# Nanobody mutations against a DUF2969 domain-containing protein

The target was a DUF2969 domain-containing protein from *Vagococcus elongatus*.

Target sequence: MNEKEQAKVNKMSKNKNTNKNTEIEVKEFEINKEGKLIPCYELKVGKKIIGTLEETEPKKISVIMDGETAMVVKTVEEGIEAVIRQWNLFQ

Starting nanobody, numbered sequentially like the target: QVQLVESGGGLVQPGGSLRLSCVDSRSILSGTSMNWYRQAPGKERELVAALFPGGYLVYADSVKGRFTISRDNAKNTVYLQMRDLKPEDTAVYYCNLGLYDTGGKSPWGQGTQVTVSS

All structures and effects on binding described here were predicted by computation, and none was measured.

## Step 1: G55H + V58F

In the binder's CDR2, G55 formed a backbone hydrogen bond with target T22, and V58 packed against target I24 and I80. Mutating both left predicted affinity about the same, so the starting design remained the reference, the best design so far. H55 kept the backbone bond and reached target N21, while F58 rested on target V26 instead. Gains and losses may have balanced.

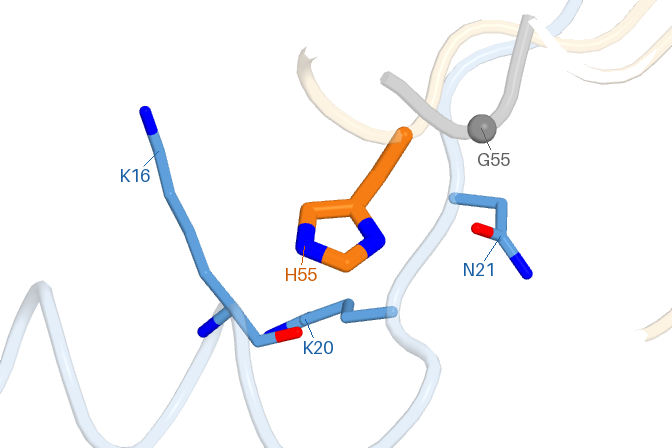
G55H beside target K16, K20 and N21, with the old side chain gray, the new one orange and target residues blue. The close-ups each come from a single predicted structure, whose polar contacts are dashed; some don't hold up in repeat predictions, and the text doesn't count them.

## Step 2: F52Y

CDR2 residue F52 lay against the target helix at I80, E81 and I84. Adding a hydroxyl was expected to enhance affinity, and this design became the reference. Y52 retained target E81 and I84 but not I80. The contacts did not explain the gain, although a more polar ring may suit this partly charged surface.

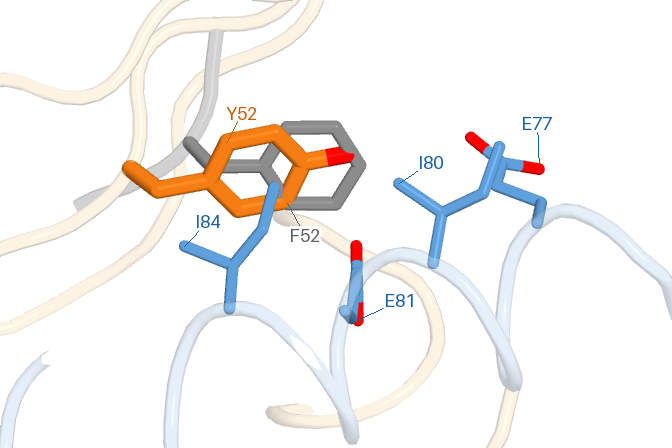
F52Y with target E77, I80, E81 and I84.

## Step 3: Y56F + D101G + K105R

Binder Y56 packed against target T22, I24, I84, W87 and N88 and hydrogen-bonded to W87. In CDR3, D101 formed a salt bridge with target R85, and K105 had no lasting contact. The combination was predicted to destabilize the complex and was dropped. F56 kept the packing, the G101 backbone bonded to target E81, and R105 touched target E77. These contacts may not have repaid the lost hydroxyl bond and salt bridge.

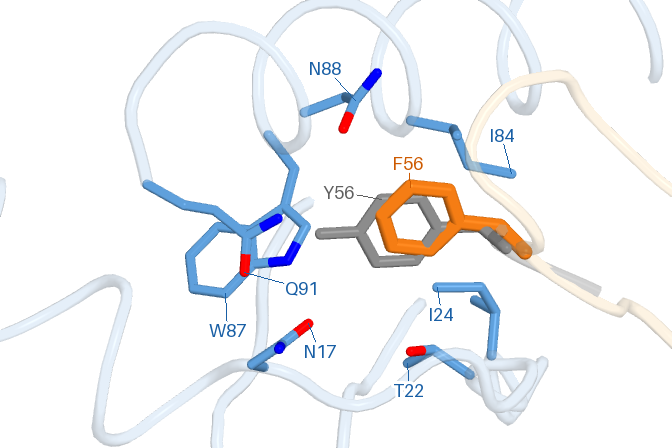
Y56F among target T22, I24, I84, W87 and N88.

## Step 4: S33A + Y52L + Y59W

S33 in CDR1 grazed target E81 and R85; in CDR2, Y52 packed on target E81 and I84, and Y59 on target E23. Predicted affinity was lower with these mutations, which were discarded. W59 added backbone bonds to target I24 and V26, but A33 made no stable contact, L52 only brushed target I84, and binder Y56 lost target W87 and N88. A weaker hold on the helix was a plausible cause.

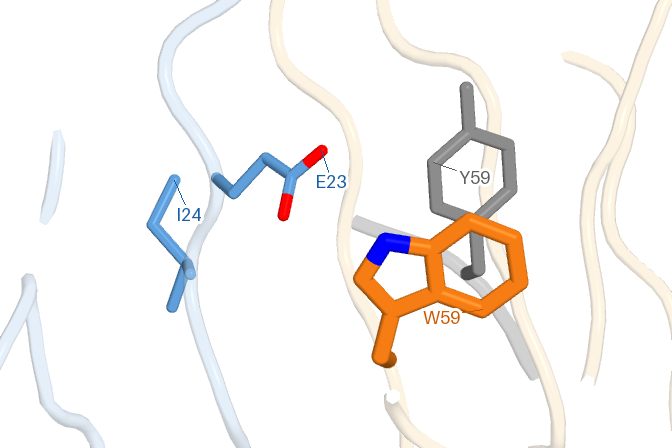
Y59W next to target E23 and I24.

## Step 5: S33T + K105Q

Binder S33 had only marginal contact with target E81 and R85, and binder K105 had no steady partner. The pair of mutations was expected to help and was carried forward. T33 hydrogen-bonded to both target residues and packed on E81, while binder P53 gained contact with target R85. Threonine's methyl group may have oriented the hydroxyl, although a contribution from Q105, still away from the interface, could not be excluded.

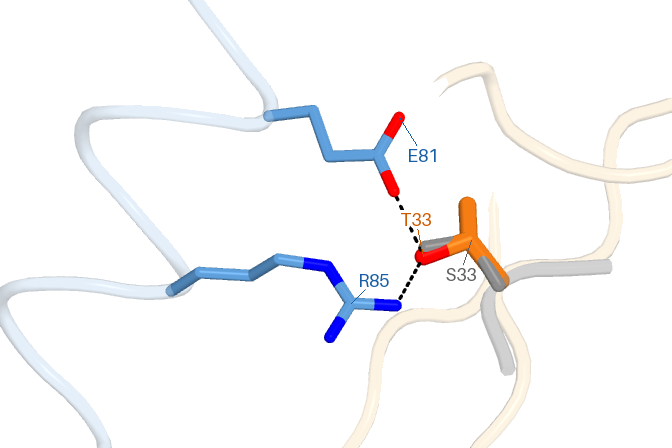
S33T with target E81 and R85.

## Step 6: G98N + D101Q

In CDR3, G98 skimmed target E81, while D101 paired with target R85 but also sat near the like-charged E81. Predicted affinity was essentially unchanged, and the reference stood. N98 hydrogen-bonded to target E81, whereas Q101 lost both attraction and repulsion. Binder T33, L47 and P53 also gave up packing, so the effects may have cancelled.

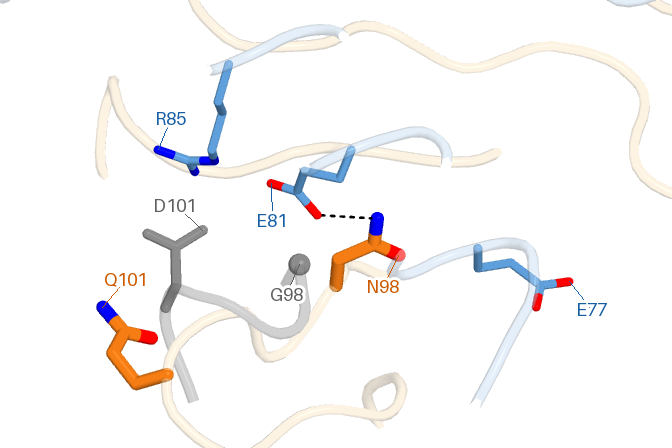
G98N + D101Q near target E77, E81 and R85.

## Step 7: M34P + G55N + L57M

M34 in CDR1 had no persistent target contact. Binder G55 bonded through its backbone to target T22, and L57 did so to T22 and I24. Together, the mutations were predicted to stabilize the complex, giving a new reference.

N55 and M57 preserved the backbone bonds and both packed on target N21; P34 made no contact. The pose shifted: binder L47 gained a backbone bond to target E28, and Y52 bonded to the backbone of target E77. Binder T33 lost its hold on target E81, and binder E46 approached the like-charged E28. Better seating along the target strand may explain the gain, but no single mutation could be credited.

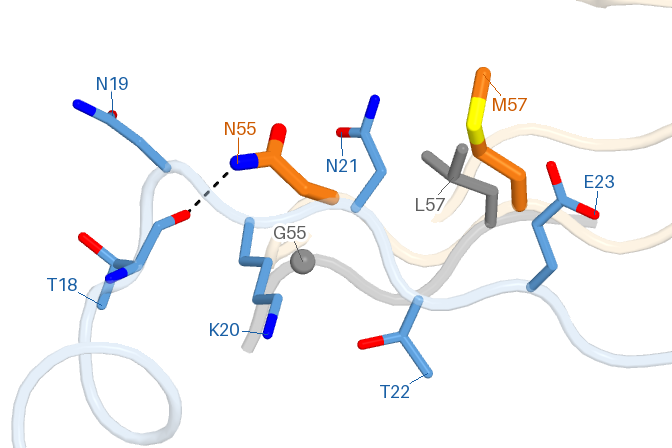
G55N + L57M along target residues T18 to E23.

## Step 8: T33I + N55G + Y100P

Binder T33 now lacked a steady contact, N55 touched target N21 and bonded to the T22 backbone, and Y100 in CDR3 hydrogen-bonded to target E81. These mutations were expected to reduce affinity sharply and were rejected. I33 grazed target E81, G55 kept only the backbone bond, and P100 lost contact. The binder L47 bond to target E28 also disappeared. Proline may have distorted CDR3, but this step could not separate the causes.

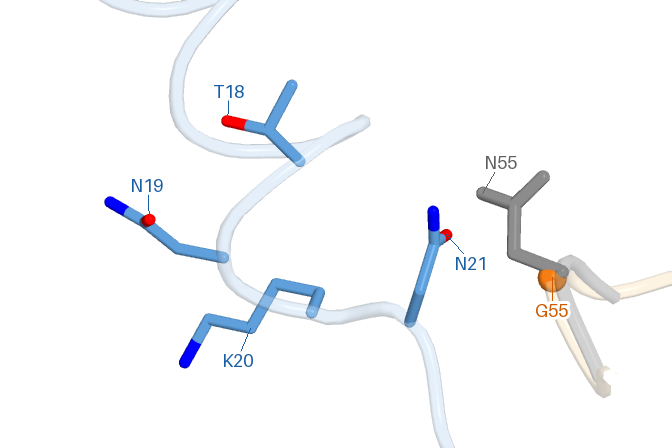
N55G beside target T18, N19, K20 and N21.

## Step 9: N55G + Y56F + M57L

Binder N55 and M57 packed on target N21 and paired with the strand backbone. Between them, Y56 spanned target T22, I24, I84, W87 and N88, now hydrogen-bonding to N88. Predicted affinity was far lower, and the reference was kept. The variant could not be placed reliably on the target, so its contacts were unknown. Altering adjacent residues together may have unsettled CDR2.

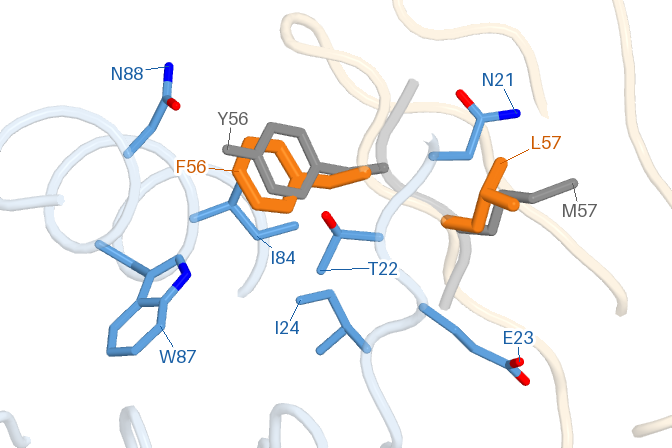
Y56F + M57L with target N21 to I24, I84, W87 and N88.

## Step 10: D101G

D101 in CDR3 had no sustained target contact in the reference. Replacing it with glycine was expected to hurt and was not adopted. G101 made no contact either, but the bonds from binder Y100 to target E81 and from binder L47 to target E28 were lost. Glycine may have loosened the loop, which would also fit glutamine being tolerated here in step 6.

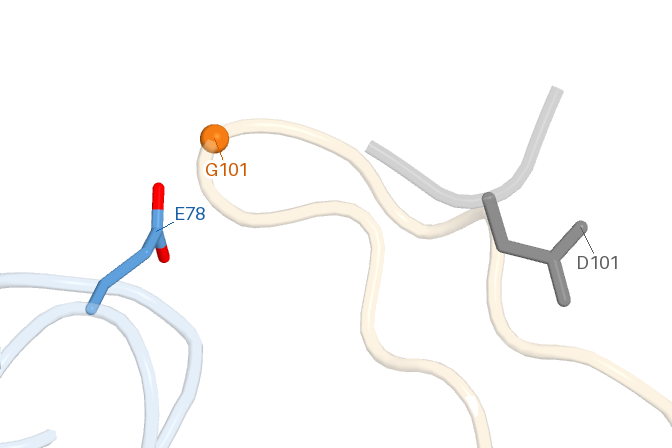
D101G near target E78, with the old binder superimposed on the new pose.

## Step 11: T33I

Binder T33 made no regular contact with the target. On its own, isoleucine was predicted to destabilize the complex strongly, and threonine stayed. I33 only brushed target E81, and binder Y52 gained packing on target E77, which hardly explained so large an effect. A bulkier, nonpolar side chain may fit poorly beside the charged helix face. This mutation could have accounted for much of the loss in step 8.

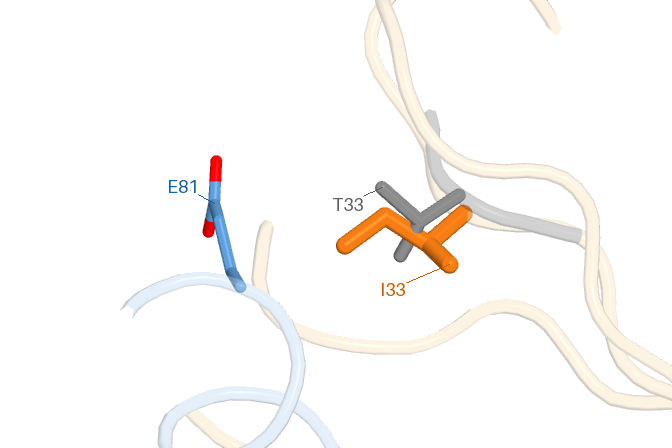
T33I next to target E81.

## Step 12: L99F

L99 in CDR3 nestled among target E77, E78 and E81. With phenylalanine, predicted affinity was lower, so leucine was retained. F99 made no stable contact, and binder Y100 and L47 lost their bonds to target E81 and E28, respectively. The rigid ring probably could not fit where leucine had lain along the glutamate side chains.

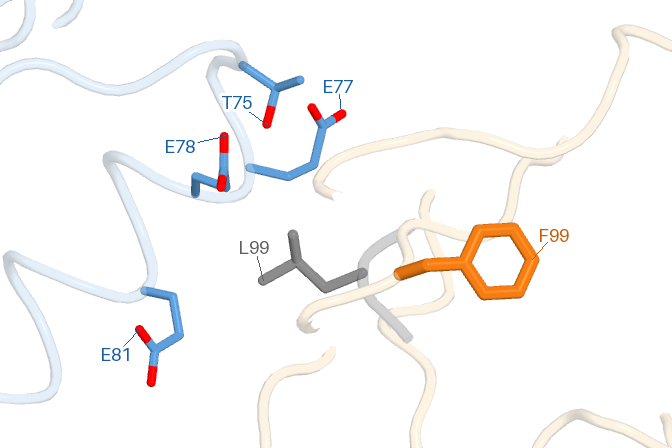
L99F with target T75, E77, E78 and E81.

## Step 13: G54L

G54 in CDR2 made only glancing contact with target K20. Leucine was expected to hurt considerably and was set aside. L54 packed on target N88, but the framework lost its bonds from Y37 to target E77 and from L47 to target E28. The loop may need glycine's small size or backbone freedom to seat the rest of the binder.

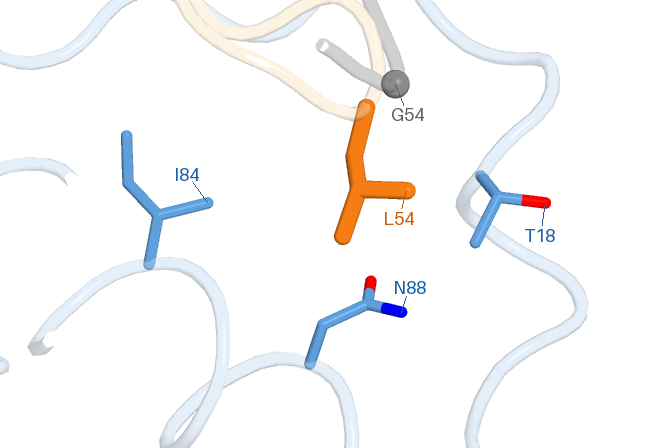
G54L among target T18, I84 and N88.

## Step 14: Y56F + M57L + Y100P

Binder Y56 bridged the target strand and helix and bonded to N88, M57 lay along target N21, T22 and I24, and Y100 bonded to target E81. The combination was expected to reduce affinity greatly, leaving the reference in place. As in step 9, no dependable binding mode emerged. Losing polar bonds from both CDR2 and CDR3 may have contributed.

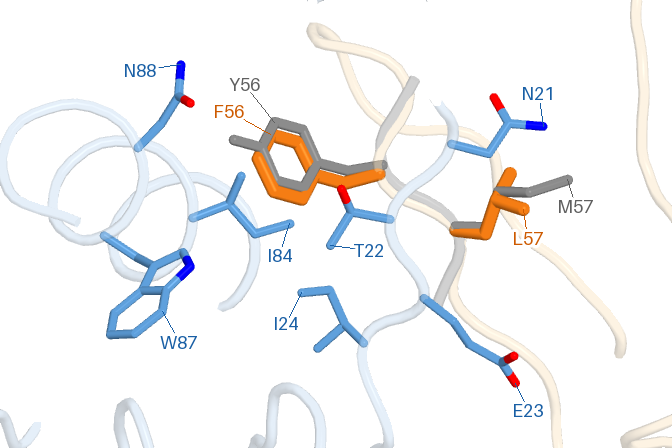
Y56F + M57L shown with target N21 to I24, I84, W87 and N88.

## Step 15: Y56F + D101G

Binder Y56 packed on target T22, I24, I84, W87 and N88 and hydrogen-bonded to N88, while D101 had no steady partner. This pair was predicted to destabilize the complex and was not kept. F56 preserved the packing without the hydrogen bond, and G101 made no contact. Because D101G alone was already unfavorable, the cost of removing the hydroxyl remained uncertain.

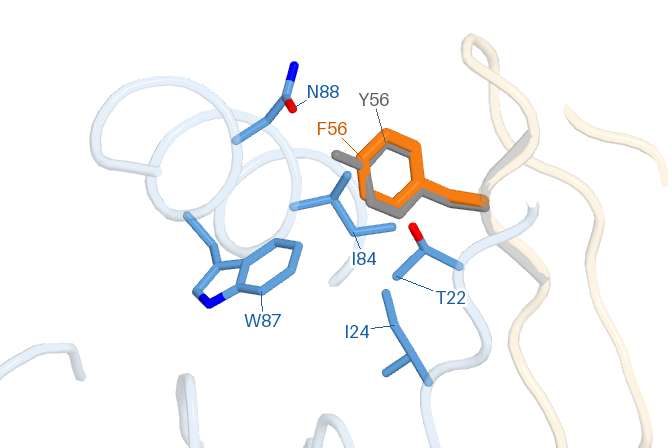
Y56F against target T22, I24, I84, W87 and N88.

## Step 16: Y100L

The binder's Y100 hydrogen-bonded to target E81. Leucine left predicted affinity roughly level, and the reference did not change. L100 packed on target E81 instead, while binder Y52 and Q105 gained contacts with target E77. The tyrosine's bond therefore appeared replaceable.

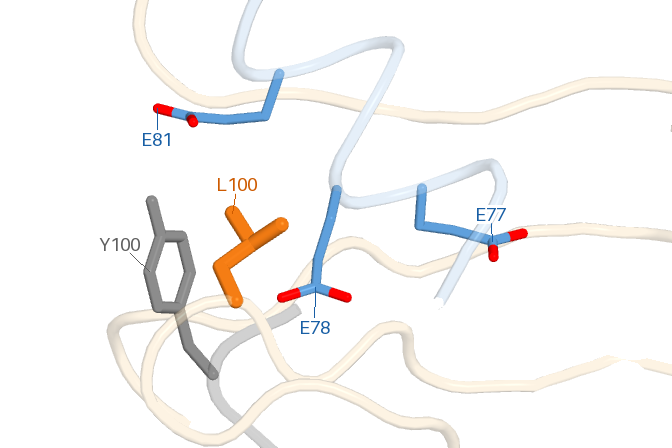
Y100L near target E77, E78 and E81, with the old binder overlaid on the new pose.

## Step 17: N55G + M57L + D101G

Binder N55 and M57 touched target N21 and bonded to the strand backbone; D101 had no lasting contact. Predicted affinity was lower, and the mutations were dropped. The strand bonds survived, L57 packed on target N21 and E23, and the G101 backbone bonded to target E81. However, binder L47 and Y100 lost the same bonds as in step 10, so D101G may have sufficed to cause the decline.

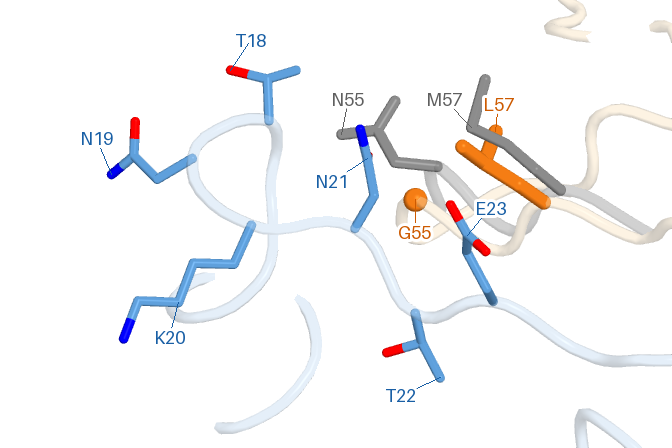
N55G + M57L beside target residues T18 to E23.

## Step 18: T33I + Y56F + M57L

Binder T33 had no steady contact, Y56 joined the target strand to the helix with a bond to N88, and M57 followed target N21, T22 and I24. The set was expected to reduce affinity and was rejected. I33 made no contact, F56 added target N15 but lost the N88 bond, and L57 added target E23. The binder L47 bond to target E28 was also lost. The penalty was smaller than for T33I alone, suggesting that the effects were not additive; the contacts did not show why.

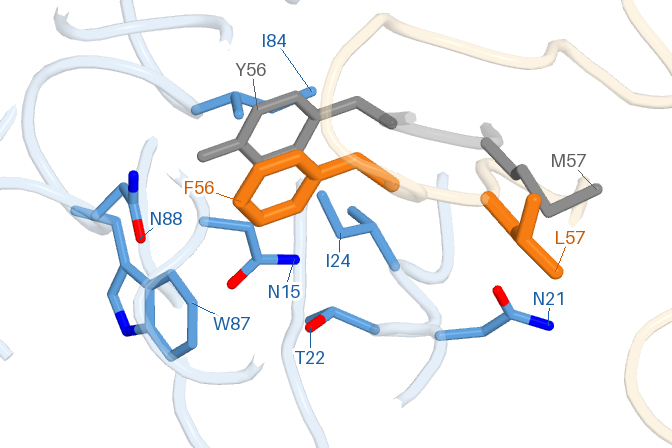
Y56F + M57L with target N15, N21, T22, I24, I84, W87 and N88.

## Final design and target preferences

The best design, from step 7, carried S33T + M34P + F52Y + G55N + L57M + K105Q. Its predicted affinity was far higher than that of the starting nanobody, and its interface was modelled with confidence.

Final sequence: QVQLVESGGGLVQPGGSLRLSCVDSRSILSGTTPNWYRQAPGKERELVAALYPGNYMVYADSVKGRFTISRDNAKNTVYLQMRDLKPEDTAVYYCNLGLYDTGGQSPWGQGTQVTVSS

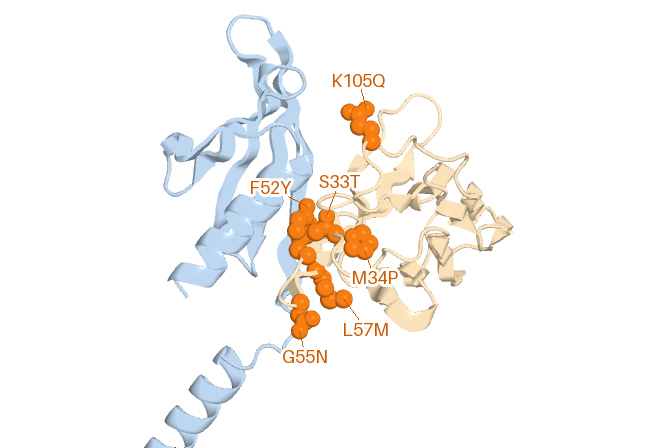
The final complex, with the target pale blue, the binder pale orange and side chains that differ from the start as orange spheres.

The predictions favored a binder that held both the target's T22–E28 strand and its E77–N88 helix. Binder N55, M57, Y59 and D61 paired with the strand through backbone bonds, supported by V58 packing on target I24 and V26 and a salt bridge from K64 to target E25. Positions 55 and 57 also covered target N21. An aromatic ring at binder position 56 linked strand and helix; tyrosine was the safer choice, although its hydroxyl was never tested alone.

Against the helix, the favored binder residues were tyrosine at 52, leucine at 99 and a small polar threonine at 33, with framework Y37 bonding to target E77. Position 100 accepted tyrosine or leucine. The predictions argued against isoleucine at 33, replacing glycine 54 with a bulky leucine, phenylalanine at 99 and glycine at 101. Proline at 100 and the pair Y56F + M57L appeared only in unfavorable combinations, so their individual costs remained unresolved.